# Nanobody substitutions against a HotDog ACOT-type protein

How can a nanobody grip a surface where greasy side chains lie among charges of both signs? This site, on a HotDog ACOT-type domain-containing protein from a Lentisphaeria bacterium, mixes leucine, phenylalanine and valine with acidic and basic residues. Every structure here is a model, and every verdict on binding is computed rather than measured.

Target sequence: MEETLAFEGLSRITSHLVMTGDLGVSGNLFGGKVMAWMDEAAAIYAMWATGSEKVVTRRFSEILFDKPVRNGELLEFYCGRPKTGRTSITFDIVASVRGMVKCQAECTFVAVNPDGSKKEVDWAKSPLA

Starting nanobody: QVQLQESGGGLVQAGGSLRLSCAASGRTDSIKLMGWFRQAPGKEREFVAAINWSTGKTKYVDSVKGRFTISRDNSKNTVYLEMNSLKPEDTAVYYCGARVRYAPGVRTPDDYNYWGQGTQVTVSS

The two are predicted to dock like this:
């Protein structure tokens, strides 16, 4: 409980068990897989927050891969601390194993209509409201 | 990128009260957590209290629970430490720290990225 104070305000969105097929040349989780899973979790969060059926990735901040994730570990993805725009949401994402942060970033997603144009979000109807 | 300025220290008799302030400036939107630490002469800097920047949830070292209150004023980017029922053992330089990256621990000085200059609190018997 005390170890999670800094994570307060974040929600766990997805988890992935690291398996042999996820490993890179080093024998640790492939960094490209981490980035793909981060984008997946972030998109899920953005869809929930905006209420949009479609969102697109606009930006991730610098991502540092300072700590390896090993075969068999459960990697958990947390999102929160949103900043809302007219068609967009910017928020934090954290990837961790048993509370140890492995990766983190700030990211921005844009709500879009079926034709790909930007979709204005009705924040009054959002679960964030 | 974040600057911190403490104020409010001073000399007070045992049983008295003080309120410390820490004003944050610069890239304050990056702050995840703010904390107060203290350092008595010849001792290491020790954890006093922390507050989650977005939720306001707090944590205290056991020796100050019920006597000290950490709080945040969102409009002023300022964190406070209200210190009541002060004891001579509370005498120390009090430091404000800011963390701008996520990490699990809140008690370790190495987890904080920016520090203020410190403010002296002296509690006389």
């Amino acid at each position: 409980m005390e170890e999670t104070l800094a994570f307060e305000g974040l929600s766990r969105i997805t988890s992935h068990l690291v398996m042999t097929g996820d490993l890179g040349v080093s024998g640790n989780l492939f960094g490209g897989k981490v980035m793909a899973w981060m984008d997946e979790a972030a998109a899920i969060y953005a869809m929930w927050a905006t209420g949009s059926e479609k969102v697109v990735t606009r930006r991730f901040s610098e991502i540092l891969f300072d700590k390896p994730v090993r075969n068999g570990e459960l990697l958990e993805f947390y999102c929160g601390r949103p900043k809302t725009g007219r068609t967009s949401i910017t928020f934090d994402i954290v990837a961790s194993v048993r509370g140890m942060v492995k990766c983190q970033a700030e990211c921005t997603f844009v709500a879009v209509n079926p034709d790909g144009s930007k979709k204005e979000v009705d924040w009054a109807k959002s679960p964030l409201a | 990128q974040v600057q911190l300025q403490e104020s409010g220290g001073g000399l007070v008799q045992a049983g008295g009260s003080l309120r410390l302030s820490c004003a944050a400036s610069g890239r304050t939107d990056s702050i995840k957590l703010m904390g107060w630490f203290r350092q008595a002469p010849g001792k290491e800097r020790e954890f006093v209290a922390a507050i989650n920047w977005s939720t306001g949830k707090t944590k205290y070292v056991d020796s100050v629970k019920g006597r000290f209150t950490i709080s945040r004023d969102n409009s002023k980017n300022t964190v406070y430490l209200e210190m009541n029922s002060l004891k001579p053992e509370d005498t120390a330089v009090y430091y404000c720290g800011a963390r701008v990256r996520y990490a699990p621990g809140v008690r370790t000085p190495d987890d904080y990225n920016y520090w203020g200059q410190g403010t002296q609190v002296t509690v006389s018997s």

Residues are numbered sequentially along each chain, not by an antibody scheme. Each round makes one substitution in the baseline, the best design so far.

1. Binder Ala103, in CDR3, only grazes the target's Ala6, Phe7 and Val101. What does A103G do? It is predicted to be harmless, with no gain either. Glycine brushes the same residues and Thr4, so the methyl group probably contributes little. The starting design remains the baseline.

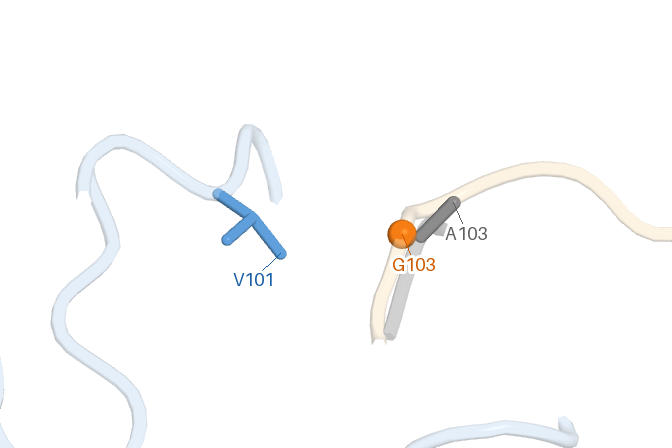
A103G beside target Val101, with the old side chain gray, the new one orange and target residues blue, as in all the close-ups. These views use one predicted model apiece and draw its polar contacts as dashes; the text follows the consensus of the predictions, so the two can differ.

2. Binder Tyr102, in CDR3, packs against the target's Phe7, Leu10, Arg81, Asp92, Val94 and Gln104. It hydrogen-bonds to Arg81 and Asp92, and through its backbone to Gln104. How does Y102Q fare? The variant is predicted to bind far more weakly and is dropped. No reliable pose emerges, and glutamine, though polar, presumably cannot replace the ring's broad packing surface.

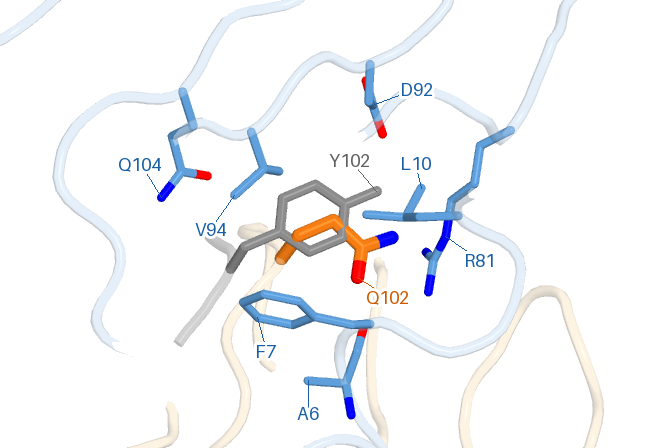
Y102Q laid onto the earlier design's pose, among target Phe7, Leu10, Arg81, Asp92, Val94 and Gln104.

3. Binder Thr58, in CDR2, makes only glancing contact with target Leu5. What follows from T58I? Predicted binding is about unchanged, and the baseline stands. Isoleucine also just skims Leu5, so its greasier side chain seems to find little to bury.

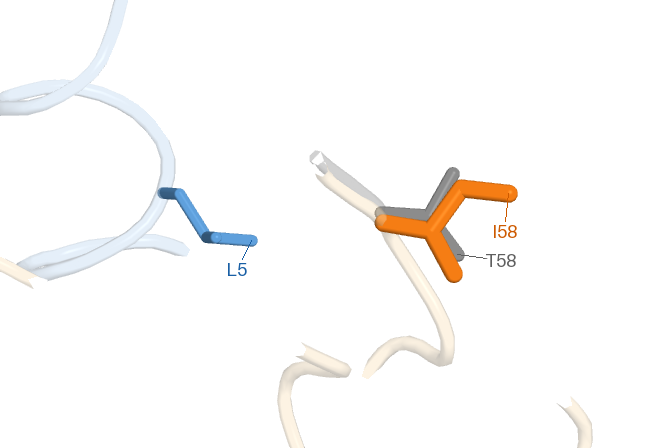
T58I near target Leu5.

4. Binder Ser54, in CDR2, packs against target Arg81 and hydrogen-bonds to it. What is the effect of S54R? It is expected to hurt, so serine stays. Arginine still lies against Arg81 but loses the hydrogen bond, and the bonds to Arg81 from binder Asn52 and the Lys32 backbone also vanish. A bulky positive side chain is probably a poor neighbor for another arginine.

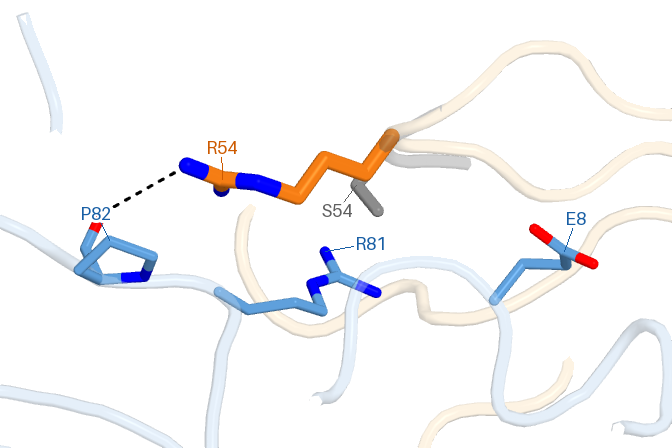
S54R with target Glu8, Arg81 and Pro82.

5. Binder Pro104, in CDR3, lightly touches the target's Glu2, Glu3, Thr4, Gly99 and Val101. Does P104N change the picture? It is computed to be neutral and is not kept. Asparagine hydrogen-bonds to the backbone of target Gly99 and Val101 and packs against Met100. Meanwhile, binder Lys32, Asn52 and Ser54 lose their hydrogen bonds to target Arg81, so gains and losses may cancel.

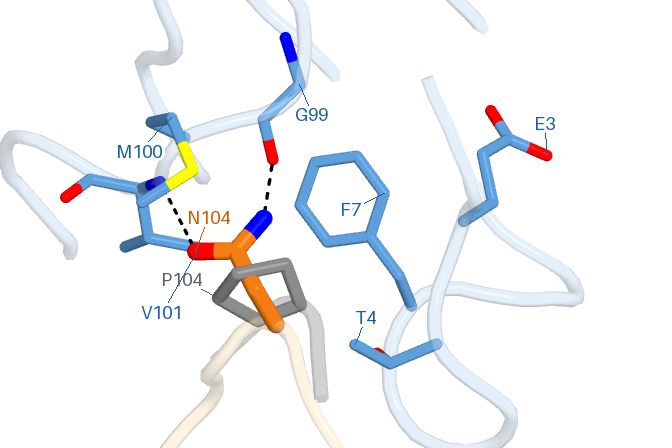
P104N near target Glu3, Thr4, Phe7, Gly99, Met100 and Val101.

6. Binder Tyr102 packs with its ring and offers its hydroxyl to the target's Arg81 and Asp92. What happens when Y102F removes the hydroxyl alone? The substitution is predicted to be harmful, though less so than Y102Q, and is discarded. The model yields no trustworthy pose. Together, these variants suggest that both the ring and its polar tip matter.

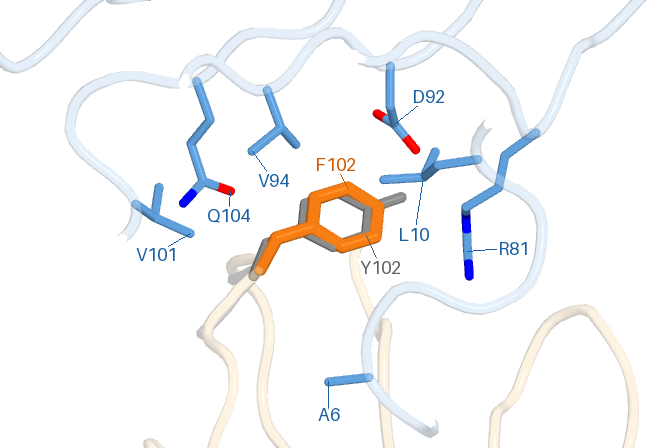
Y102F among target Leu10, Arg81, Asp92, Val94 and Gln104.

7. Binder Ala103 still sits in light contact with the target's Ala6, Phe7 and Val101. How does the long, charged side chain of A103K fare? It is computed to be favorable, and this variant becomes the baseline. Lysine itself only skims the same residues. Elsewhere, binder Arg101 gains a salt bridge with target Asp66 and binder Pro104 packs against target Phe7, while binder Ser54 loses its hydrogen bond to Arg81. The benefit may be indirect, through a shift in the loop.

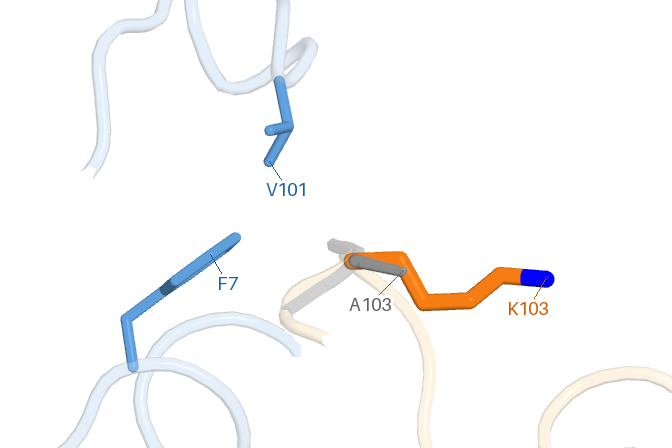
A103K beside target Phe7 and Val101.

8. Binder Arg99, in CDR3, just reaches target Ala6. What comes of removing its charge with R99Q? The variant is predicted to bind more tightly and takes over as the baseline, keeping Lys103. Glutamine is equally peripheral, but binder Leu33 and Tyr102 now pack against Ala6. The Asp66 salt bridge and the Pro104 contact with Phe7 disappear again. Perhaps the smaller side chain lets its neighbors settle closer to the target's helix.

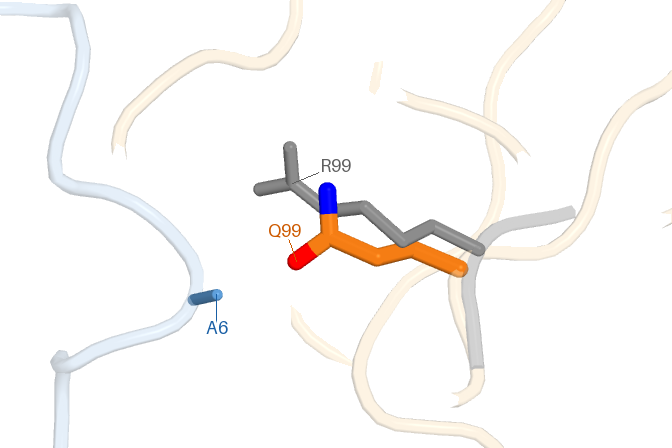
R99Q near target Ala6.

9. Binder Arg101, in CDR3, rests against target Gln104. What does R101P do? It is expected to hurt severely, and arginine is retained. No dependable pose is found. Proline removes the long side chain and restricts the backbone, which could displace the adjacent Tyr102.

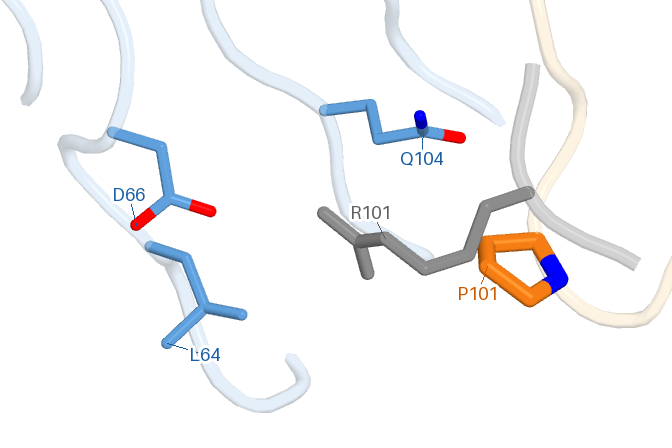
R101P with target Leu64, Asp66 and Gln104.

10. Binder Tyr102 now packs against the target's Ala6, Phe7, Leu10, Asp92, Val94 and Gln104, hydrogen-bonding to Asp92 and, by its backbone, to Gln104. How does Y102N compare? Predicted binding is much weaker, so tyrosine stays. Asparagine hydrogen-bonds to Arg81, Asp92 and Gln104, but packs only against Val94. Binder Pro104 regains contact with Phe7, while binder Asp29 loses its salt bridge with target Lys83. As with glutamine, polar groups apparently cannot make up for the missing ring.

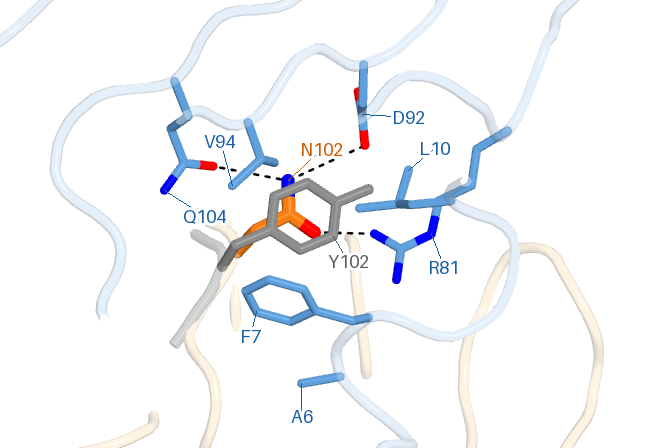
Y102N among target Ala6, Phe7, Leu10, Arg81, Asp92, Val94 and Gln104.

11. Binder Leu33, in CDR1, lies against the target's Leu5 and Ala6. What is the result of L33K? It is computed to be strongly unfavorable and is rejected. The model cannot place the nanobody with confidence. A likely cause is the cost of putting a charge against a nonpolar patch.

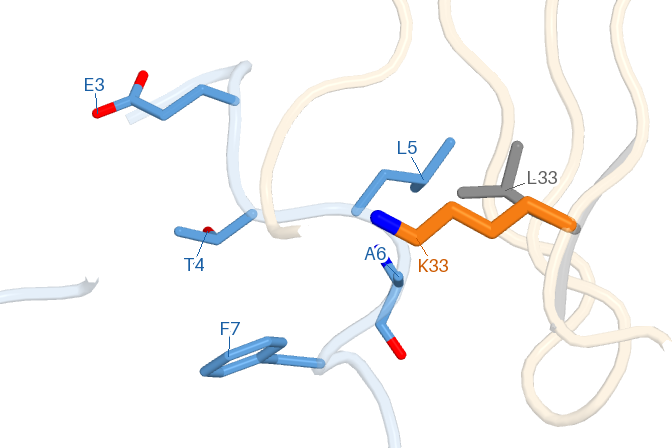
L33K laid onto the earlier design's pose, near target Leu5, Ala6 and Phe7.

12. Binder Val106, in CDR3, packs against target Leu5. What happens when V106T trades a methyl group for a hydroxyl? The substitution is expected to help, and it joins Lys103 and Gln99 in the baseline. Threonine only grazes Leu5 and makes no new contact, so the contacts do not explain the gain.

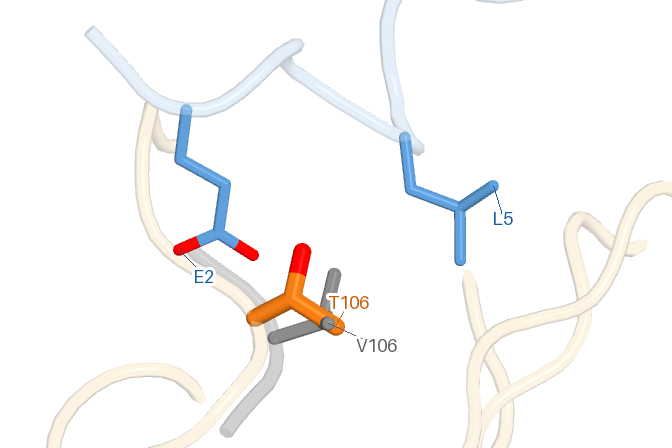
V106T with target Glu2 and Leu5.

13. Binder Thr58 remains at the fringe of target Leu5. What does shortening it with T58A do? Predicted binding stays about level, and threonine remains. Alanine has no consistent contact with the target. Since isoleucine is also neutral here, this side chain probably matters little to the interface.

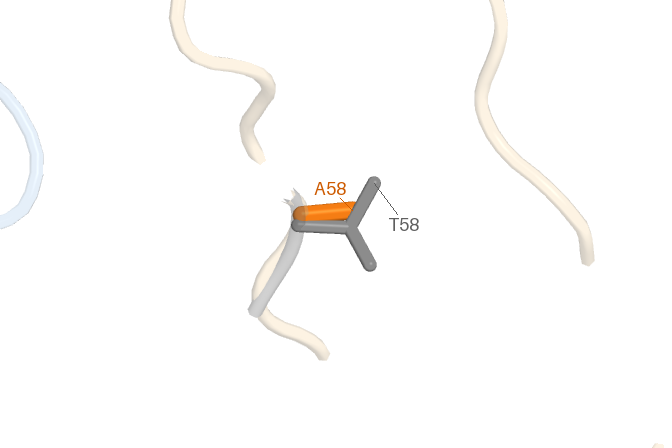
T58A, with no target residue close enough to be drawn.

14. Binder Lys59, in CDR2, forms a salt bridge with target Glu2, hydrogen-bonds to the Glu3 backbone and packs against Leu5. How does K59H fare? The variant is predicted to bind more weakly and is set aside. Histidine keeps the Leu5 packing, and binder Thr106 now packs there too, but both polar interactions are gone. Shorter and mostly uncharged, histidine seems a poor partner for this acidic stretch.

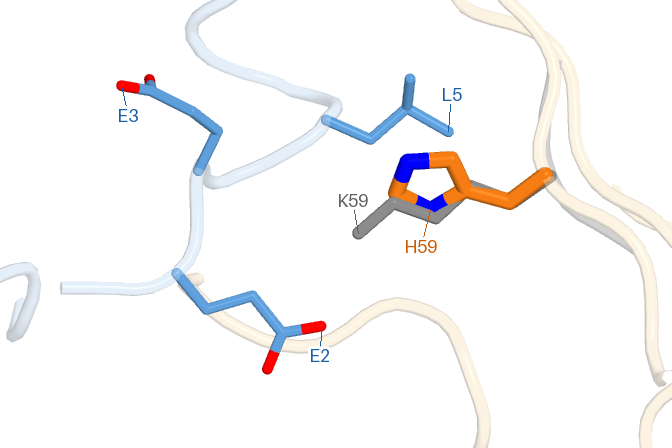
K59H with target Glu2, Glu3 and Leu5.

15. Binder Lys59 again starts from its contacts with the target's Glu2, Glu3 and Leu5. What about a larger ring, K59Y? It is predicted to be very harmful, and lysine is kept. No convincing pose results. Like histidine, tyrosine lacks a flexible chain with a firm positive charge, and its bulk may add to the penalty.

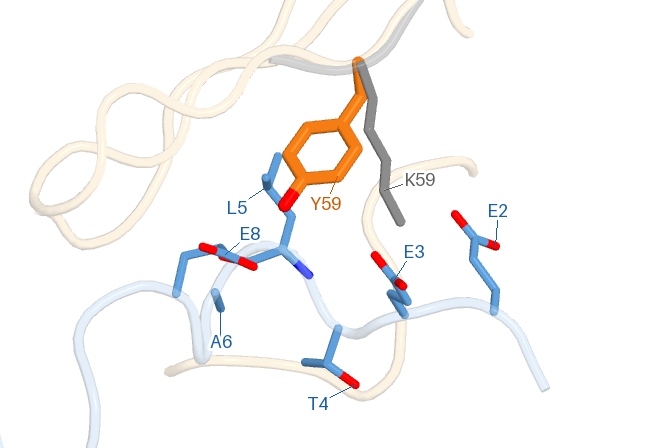
K59Y laid onto the earlier design's pose, near target Glu2, Glu3, Leu5 and Glu8.

The best design overall carries R99Q, A103K and V106T. It is predicted to bind far more tightly than the starting nanobody, with a confidently modelled interface.

Final nanobody: QVQLQESGGGLVQAGGSLRLSCAASGRTDSIKLMGWFRQAPGKEREFVAAINWSTGKTKYVDSVKGRFTISRDNSKNTVYLEMNSLKPEDTAVYYCGAQVRYKPGTRTPDDYNYWGQGTQVTVSS

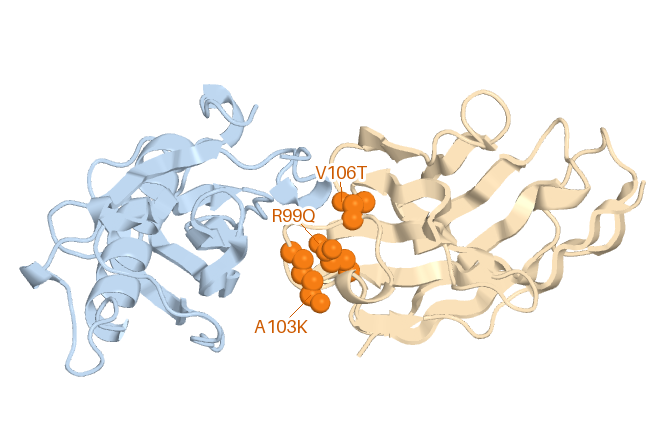
The whole final complex, with the target pale blue, the binder pale orange and the side chains that differ from the start shown as orange spheres.

What does this target want from a binder? The predictions favor tyrosine at binder position 102, with a ring to pack among the target's Ala6, Phe7, Leu10 and Val94 and a hydroxyl to reach Asp92. They also favor nonpolar Leu33 against target Leu5 and Ala6, positive Lys59 facing target Glu2, small Ser54 beside target Arg81, and arginine over proline at binder position 101.

Further modelled salt bridges join binder Asp29 to target Lys83, Lys32 to Asp92, Lys57 to Glu3 and Glu8, and Arg107 to Glu2, although no round tests them directly. Like charges also remain close together, with binder Asp29 near target Glu106 and binder Lys32 near target Arg81.

The predicted gains come from binder Gln99, Lys103 and Thr106, all at the lightly touching margin of CDR3, while positions 58 and 104 tolerate the substitutions tried. The predictions therefore favor varying that margin and preserving the core. They argue against removing the ring or hydroxyl of Tyr102, putting a positive charge at position 33 or 54, placing proline at 101, or trading Lys59 for an aromatic side chain.